# Mutating a minibinder against an acyltransferase

The target is an acyltransferase, or possibly one domain of it: MIAALWFRAPARARLHALRELYRRFFGENTPDARGRRLLAEWLSPAQFAQFEQYRYFDVIGCDTGKRYRIHYGTAANVHEIDDAGIATMGWCFVPSGFLVPGDVMLAQKIALETDERQALALANRFPPATHSEHFYRRPF

The starting minibinder, which serves as the first template: MSRAEQIAQMMFESFKQLARPGYKLVKSELTKIDEDDDSETYEIKLTYEKDDDGLVRVYDTTRPFTVKKQ

Modelled complex:
């Protein structure tokens, strides 16, 4: 019995496990935290592992087989990536209402995995940014 | 404000939040650079600085993007 095994664990270990579980599900009861928990329930094991470690996860488009990386956020957070993991195009899916990041990412996952062509037809493209860097010392 | 302008503003605000750790945004520009019957094209330029005890490190990003008029 799983409950019997948990009861026999050292009290310190059981208490730590219960506190970590409680923090994960009830320590934050904001709309944002609830959205993250809902998203986590719908992620595959591989996607959940990505999300826990990187705060993004990859989906495969149902119509083209392309790989998309969905980053934590609500706008400009989806990147089409190649086999090396390099972003080749960005896709902005504008939500029709006010939503928290978890809800938005779940909707994006569902859209790309179940009706990719329509999702992309409604989205706005943004290519990768160009960057430059330099430094200076404050003049006297 | 048109729907395309609203979407461009949302993307602009989202991109401004993408600073490297320790950097702060010091300059931002959103410019409409092209338009046709179906879309508007914008360019965003963002400049970030990190002041490391008198040595100022700077990076900037430039990104064009197109928004459907719908």
């Amino acid at each position: 019995m799983i409950a019997a095994l948990w009861f026999r664990a050292p009290a310190r270990a059981r208490l730590h496990a219960l506190r970590e579980l409680y923090r994960r599900f009830f320590g934050e009861n904001t709309p944002d935290a609830r959205g993250r928990r809902l998203l986590a329930e719908w992620l595959s094991p591989a996607q959940f592992a990505q999300f826990e470690q990187y705060r993004y996860f990859d989906v495969i488009g149902c119509d083209t087989g392309k790989r998309y990386r969905i980053h934590y956020g609500t706008a400009a957070n989806v990147h089409e990536i190649d086999d090396a993991g390099i972003a080749t195009m960005g896709w902005c899916f504008v939500p029709s209402g006010f939503l928290v990041p978890g809800d938005v990412m779940l909707a994006q996952k569902i859209a790309l995995e179940t009706d990719e062509r329509q999702a992309l037809a409604l989205a706005n493209r943004f290519p990768p940014a160009t960057h430059s860097e330099h430094f200076y010392r404050r003049p006297f | 404000m048109s729907r395309a302008e609203q979407i461009a503003q949302m993307m602009f605000e989202s991109f401004k939040q993408l600073a490297r750790p320790g950097y702060k945004l010091v300059k931002s520009e959103l410019t409409k650079i092209d338009e046709d019957d179906d879309s508007e094209t914008y360019e965003i330029k963002l400049t970030y600085e990190k002041d490391d005890d008198g040595l100022v490190r700077v990076y900037d990003t430039t990104r064009p993007f197109t928004v459907k008029k719908q």

Every structure and every effect on binding described here is a computed prediction, not a measurement.

## Trial 1: F15W

What happens when Phe15, in the binder's first helix, becomes tryptophan?

Predicted binding is weaker. Phe15 rests against the target's Ala76 and Phe126, and the larger indole ring may not fit that space. The variant cannot be placed reliably on the target, so its contacts are unknown.

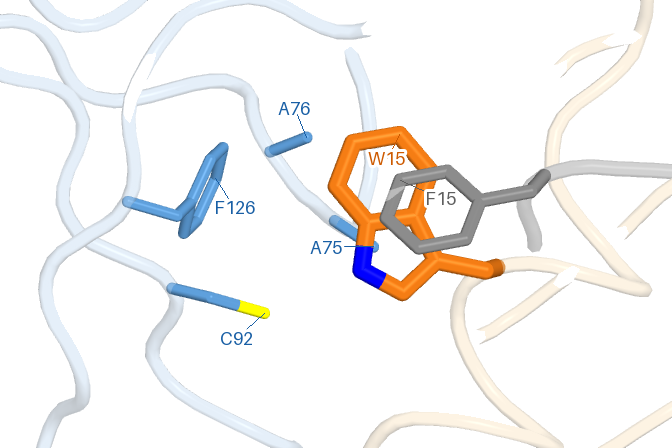
F15W near the target's Ala76 and Phe126, with the old side chain gray, the new one orange and target residues blue. These views use one predicted model apiece and draw its polar contacts as dashes; a bond that most other predictions lack is treated as absent in the text.

## Trial 2: K68F

Can phenylalanine replace Lys68, near the end of the binder's third strand?

K68F is predicted to be strongly deleterious. Lys68 hydrogen-bonds to the backbone of the target's Ala121 and Ala123, while its own backbone bonds to Asn124. A phenyl ring cannot donate those side-chain bonds, a likely cause, although the variant yields no dependable complex to inspect.

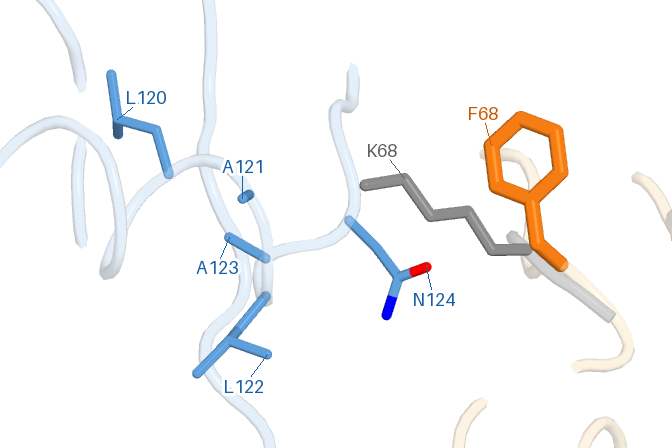
K68F beside target residues Leu120 through Asn124.

## Trial 3: L55H

How does histidine fare in place of Leu55, on the binder's third strand?

The variant is a poorer predicted binder. Leu55 lies against the target's Phe135 and Arg137, and a more polar imidazole probably suits that surface less well. Where the variant would sit is uncertain.

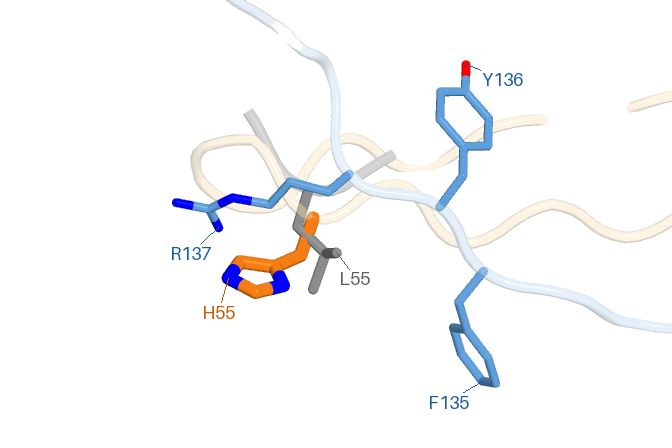
L55H with the target's Phe135, Tyr136 and Arg137.

## Trial 4: R57K and T66K

What follows from putting lysine at both positions 57 and 66 of the third strand?

Predicted binding is much weaker. The binder's Arg57 only grazes the target's His134 and Phe135, and Thr66 only grazes Asn124 and Arg125. Such light contacts do not explain the drop, and no reliable arrangement emerges for the variant. Neither mutation can be singled out.

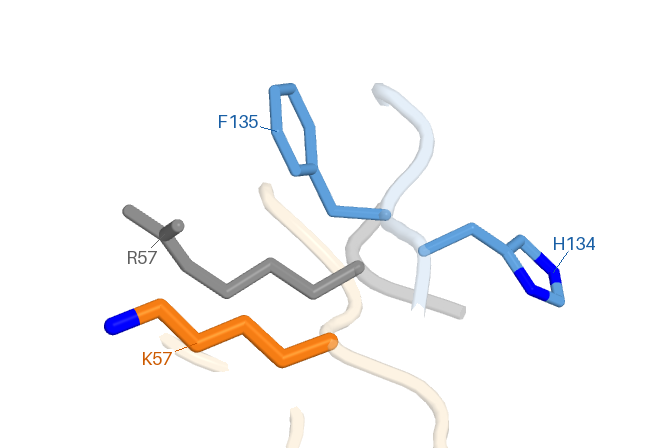
R57K next to the target's His134 and Phe135.

## Trial 5: K68L

What does leucine do at the binder's position 68?

It is predicted to bind worse than lysine, and the variant's placement is unresolved. Like phenylalanine, leucine lacks the amino group that bonds to the backbone of the target's Ala121 and Ala123. Both results suggest that this site calls for a hydrogen-bond donor.

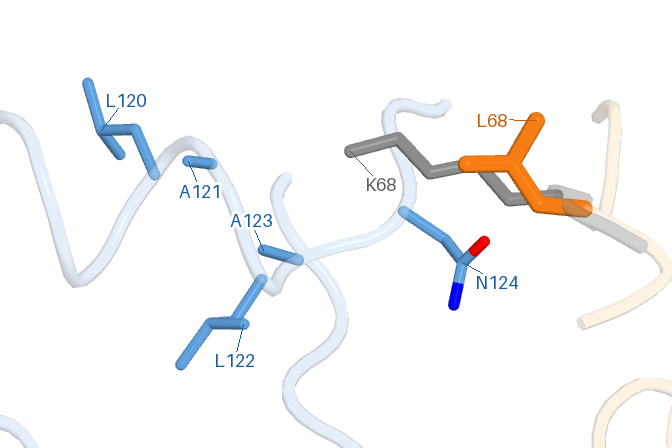
K68L alongside the target's Leu120 to Asn124.

## Trial 6: L55D

How does the binder respond to aspartate at position 55?

It is predicted to bind far worse, with no trustworthy model of the complex. A carboxylate might pair with the target's Arg137, but it is a poor substitute for leucine against Phe135. Taken with L55H, this suggests that nonpolar contact matters here and that negative charge is especially costly.

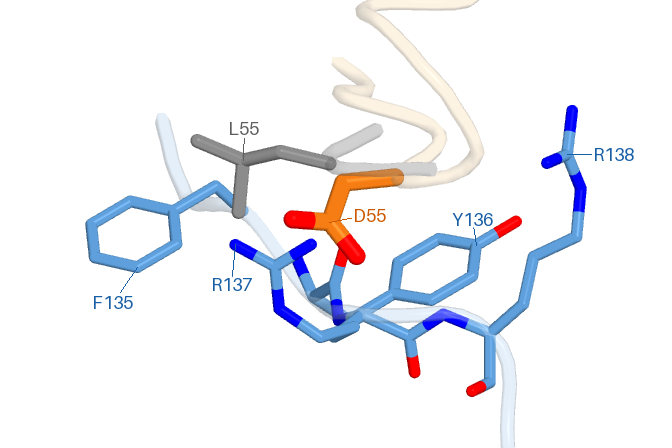
L55D, laid onto the earlier design's pose, with target residues Phe135 through Arg138.

## Trial 7: T61V and R63Q

What is the effect of valine at 61 together with glutamine at 63, both on the third strand?

The double mutant is a far better predicted binder and becomes the template. Gln63 does what Arg63 did, lying against the target's Phe126 and Ala129 and hydrogen-bonding to the backbone of Pro127. Val61 only brushes the target's Ala129, Thr130 and His131, whereas Thr61 sat firmly against His131.

Elsewhere, the binder's Met11 trades the target's Phe126 for Asn124, Arg57 meets Phe135, and Pro64 meets Pro127. The binder's Ile7 loses the target's Val94, and Ser14 loses its bond to Ala75. These shifts do not clearly explain so large a gain. Valine favors strands, and glutamine removes positive charge near an arginine-rich stretch of the target, so either mutation or both could be responsible.

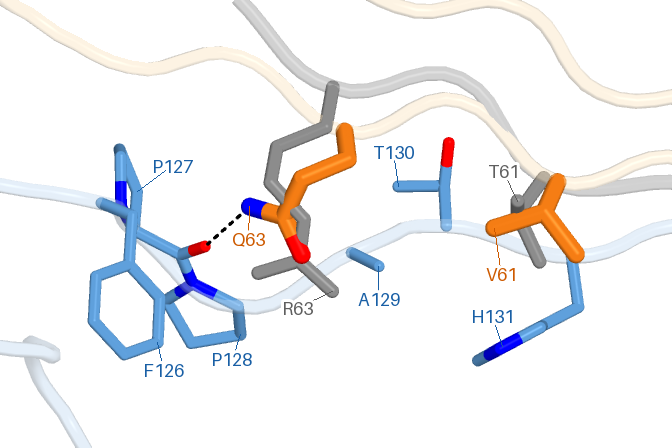
T61V and R63Q along the target's Phe126 to His131.

## Trial 8: P64V

What if Pro64, in the third strand, becomes valine?

The mutation is predicted to be deleterious. The binder's proline nestles against the target's Pro127, while valine makes only glancing contact with Phe126 and Pro127. The binder's Met10 also shifts from the target's Val94 to Pro95, and Arg57 leaves Phe135. Proline's compact ring and constrained backbone may fit the strand to this target loop.

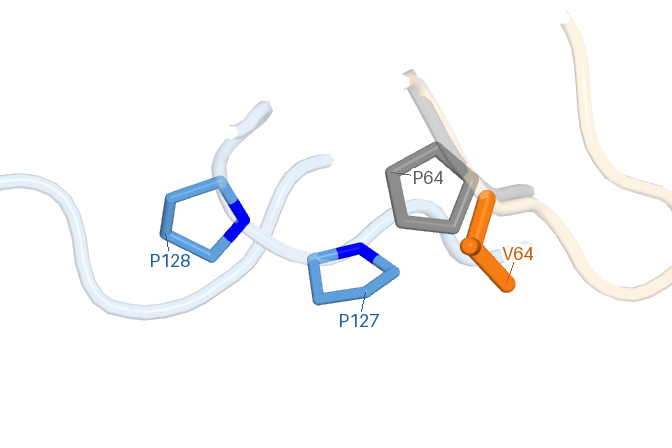
P64V opposite the target's Pro127 and Pro128.

## Trial 9: M11F and R57D

How do phenylalanine at helix position 11 and aspartate at strand position 57 perform together?

Predicted binding is weaker. In the template, Met11 contacts the target's Cys92 and Asn124. Phe11 instead lies against Ala76 and Phe126, and the binder's Phe15 loses Phe126.

Arg57, which in this template forms a salt bridge with the target's Glu133 and leans on Phe135, gives way to an aspartate that merely skims His134 and Phe135. Either change could hurt, and this trial cannot separate them.

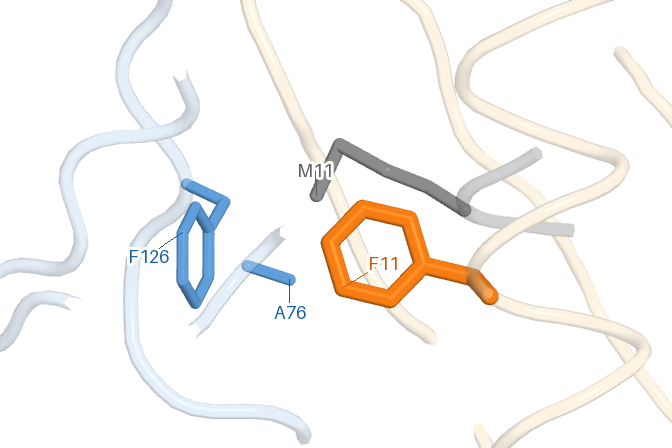
M11F near the target's Ala76 and Phe126, with the old binder laid onto the new pose.

## Trial 10: M11F

What does M11F do on its own?

This variant is also a poorer predicted binder. Phe11 again gives up the target's Cys92 and Asn124 for Ala76 and Phe126, and the binder's Phe15 again loses Phe126. The two binder rings seem to compete for one patch, where flexible methionine leaves room for Phe15. Gains elsewhere, including a salt bridge from the binder's Arg20 to the target's Glu133, do not compensate.

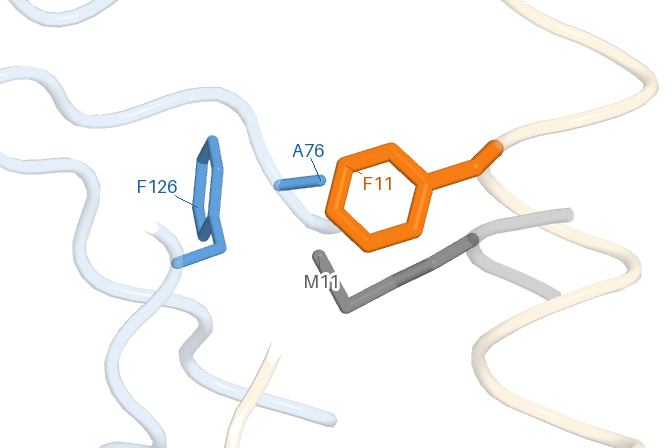
The single mutation M11F with the target's Ala76 and Phe126, the old binder laid onto the new pose.

## Trial 11: K68F

How does K68F behave in the template carrying Val61 and Gln63?

It is predicted to bind worse, though the drop is smaller than in the starting design. Here Lys68 hydrogen-bonds to the backbone of the target's Leu120 and Ala123 and rests against Ala121. Phe68 keeps only the bond from its own backbone to the target's Asn124, which supports the inference that the lysine side chain anchors this end of the strand.

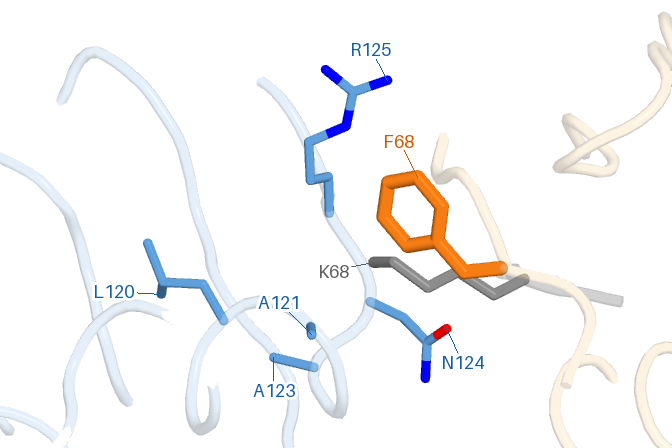
K68F among the target's Leu120, Ala121, Ala123, Asn124 and Arg125.

## Trial 12: P64W

What comes of tryptophan at the binder's position 64?

Predicted binding is weaker. Trp64 keeps proline's contact with the target's Pro127 and adds Thr130, and the binder's Ile7 regains Val94, so the contacts do not explain the result. Since valine also lowers predicted binding, proline's backbone geometry may matter more than the amount of surface covered.

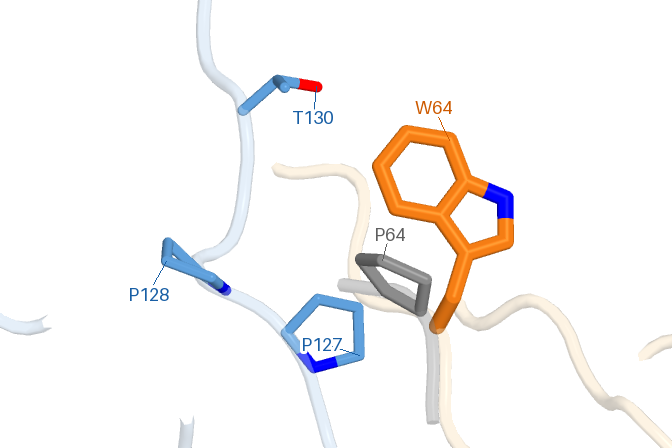
P64W by the target's Pro127, Pro128 and Thr130.

## Trial 13: F15S and R20I

What results from serine at helix position 15 combined with isoleucine at loop position 20?

The pair is predicted to be strongly deleterious, leaving the binding geometry uncertain. Serine is too small and polar to cover the target's Ala76 and Phe126 as Phe15 does. The binder's Arg20 has no consistent target contact in this template, so losing the ring is the more obvious suspect, but the mutations are not tested apart.

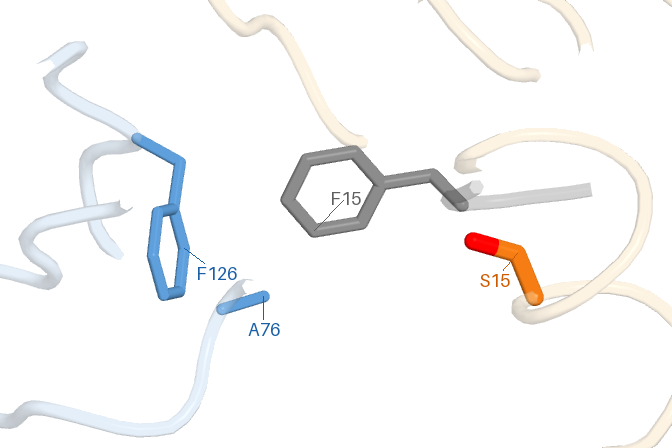
F15S facing the target's Ala76 and Phe126.

## Trial 14: D60S

What happens when Asp60, midway along the third strand, becomes serine?

D60S is predicted to be neutral and is not carried forward. Both residues form the same backbone-to-backbone hydrogen bond with the target's Ser132, which needs no particular side chain. The binder's Leu55 loses contact with the target's Arg137 at no evident cost.

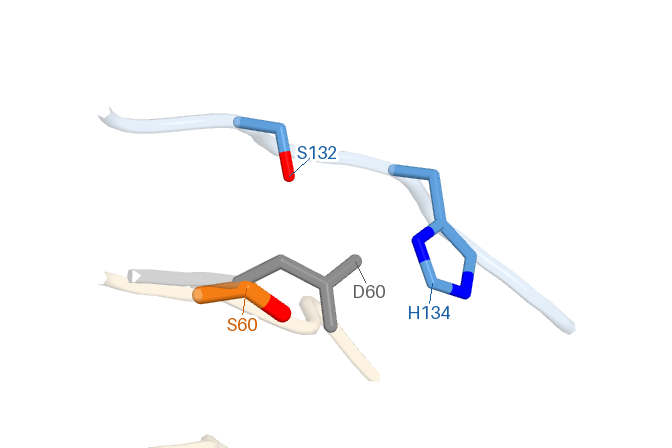
D60S near the target's Ser132 and His134.

## Trial 15: L18E

How does glutamate compare with Leu18, in the loop after the binder's first helix?

Predicted binding is stronger, and L18E joins the template. Neither residue touches the target consistently. The binder's Ile7 regains the target's Val94 while Met11 loses Asn124, an exchange that does not explain the gain. Glutamate may suit a solvent-exposed loop better, or complement the target's positive charges from a distance.

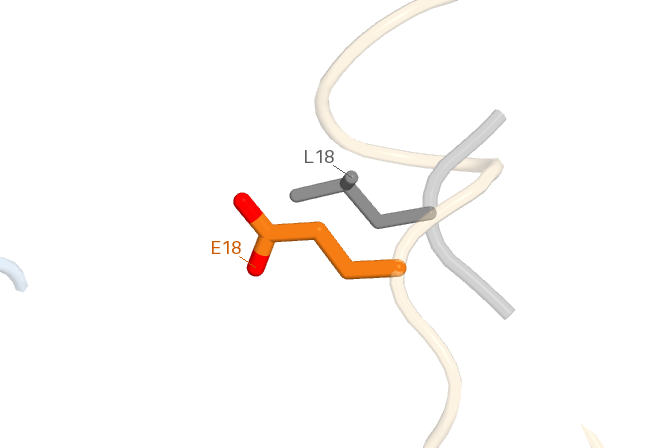
L18E, with no target residue close enough to be drawn.

## Trial 16: I44A

What does shrinking Ile44, in the binder's second strand, to alanine do?

I44A is predicted to be beneficial and is kept in the template. Position 44 has no lasting target contact before or after. However, the binder's Met11 gains the target's Asn124 and Phe126, and Arg20 forms a salt bridge with Glu133, while Arg57 leaves Phe135. A smaller side chain may let the helix settle differently against the target.

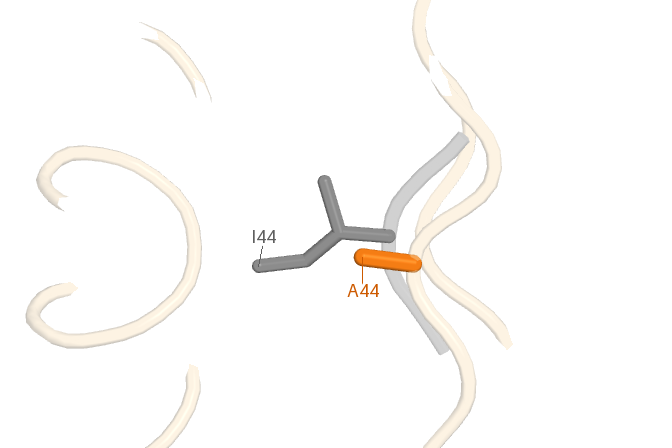
I44A, with no target residue near enough to appear.

## Trial 17: F65I

Can isoleucine stand in for Phe65 on the third strand?

Predicted binding is about the same, so the template keeps phenylalanine. Phe65 lies against the target's Phe126, whereas Ile65 only grazes Arg125. The binder's Met11 also loses the target's Asn124, and Lys68 loses its bond to Ala123. A new hydrogen bond from the binder's Glu49 to the target's Tyr136, and contact between the binder's Thr66 and the target's Arg125, may offset these losses.

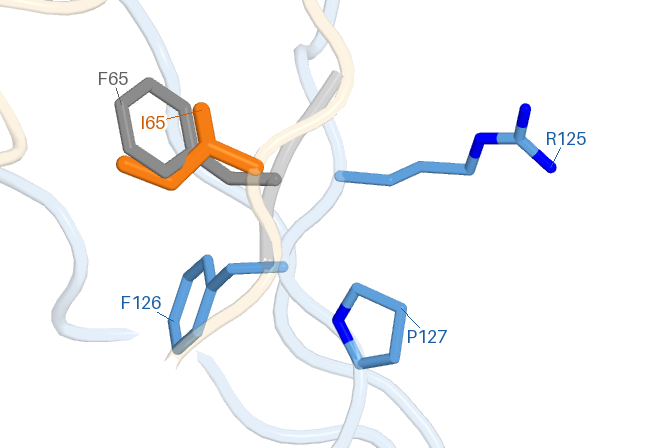
F65I beside the target's Arg125, Phe126 and Pro127.

## The resulting design

The best design carries L18E, I44A, T61V and R63Q. It is predicted to bind far better than the starting minibinder, and its interface is modelled with confidence.

Its sequence is: MSRAEQIAQMMFESFKQEARPGYKLVKSELTKIDEDDDSETYEAKLTYEKDDDGLVRVYDVTQPFTVKKQ

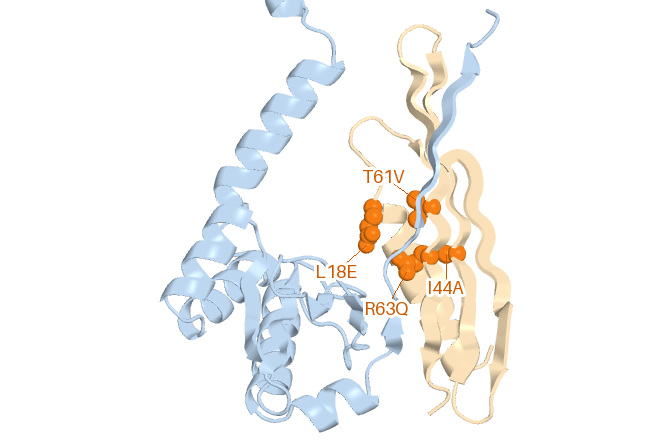
The whole final complex, with the target pale blue, the binder pale orange and side chains that differ from the start as orange spheres.

## What this target wants from a binder

The predictions favor a binder strand running along the target from Asn124 to Arg138. Binder residues 54, 56, 58, 60, 62 and 66 pair their backbones with the target's Arg138, Tyr136, His134, Ser132, Thr130 and Arg125, respectively. The binder's Asp51 and Arg20 add salt bridges to the target's Arg138 and Glu133.

On that strand, the predictions favor nonpolar Leu55 against the target's Phe135, proline at 64 against Pro127, and a donor such as Lys68 for the backbone around Ala121. Val61 and Gln63 are favored as a pair, while position 60 tolerates serine and position 65 isoleucine.

On the binder's helix, flexible Met11 and aromatic Phe15 share the target patch formed by Ala76, Cys92 and Phe126. Away from direct contact, Glu18 and Ala44 both improve predicted binding.

The predictions argue against larger rings at binder positions 11 and 15, histidine or aspartate at 55, valine or tryptophan at 64, and hydrophobic replacements for Lys68. They also disfavor the pairs R57K with T66K and F15S with R20I.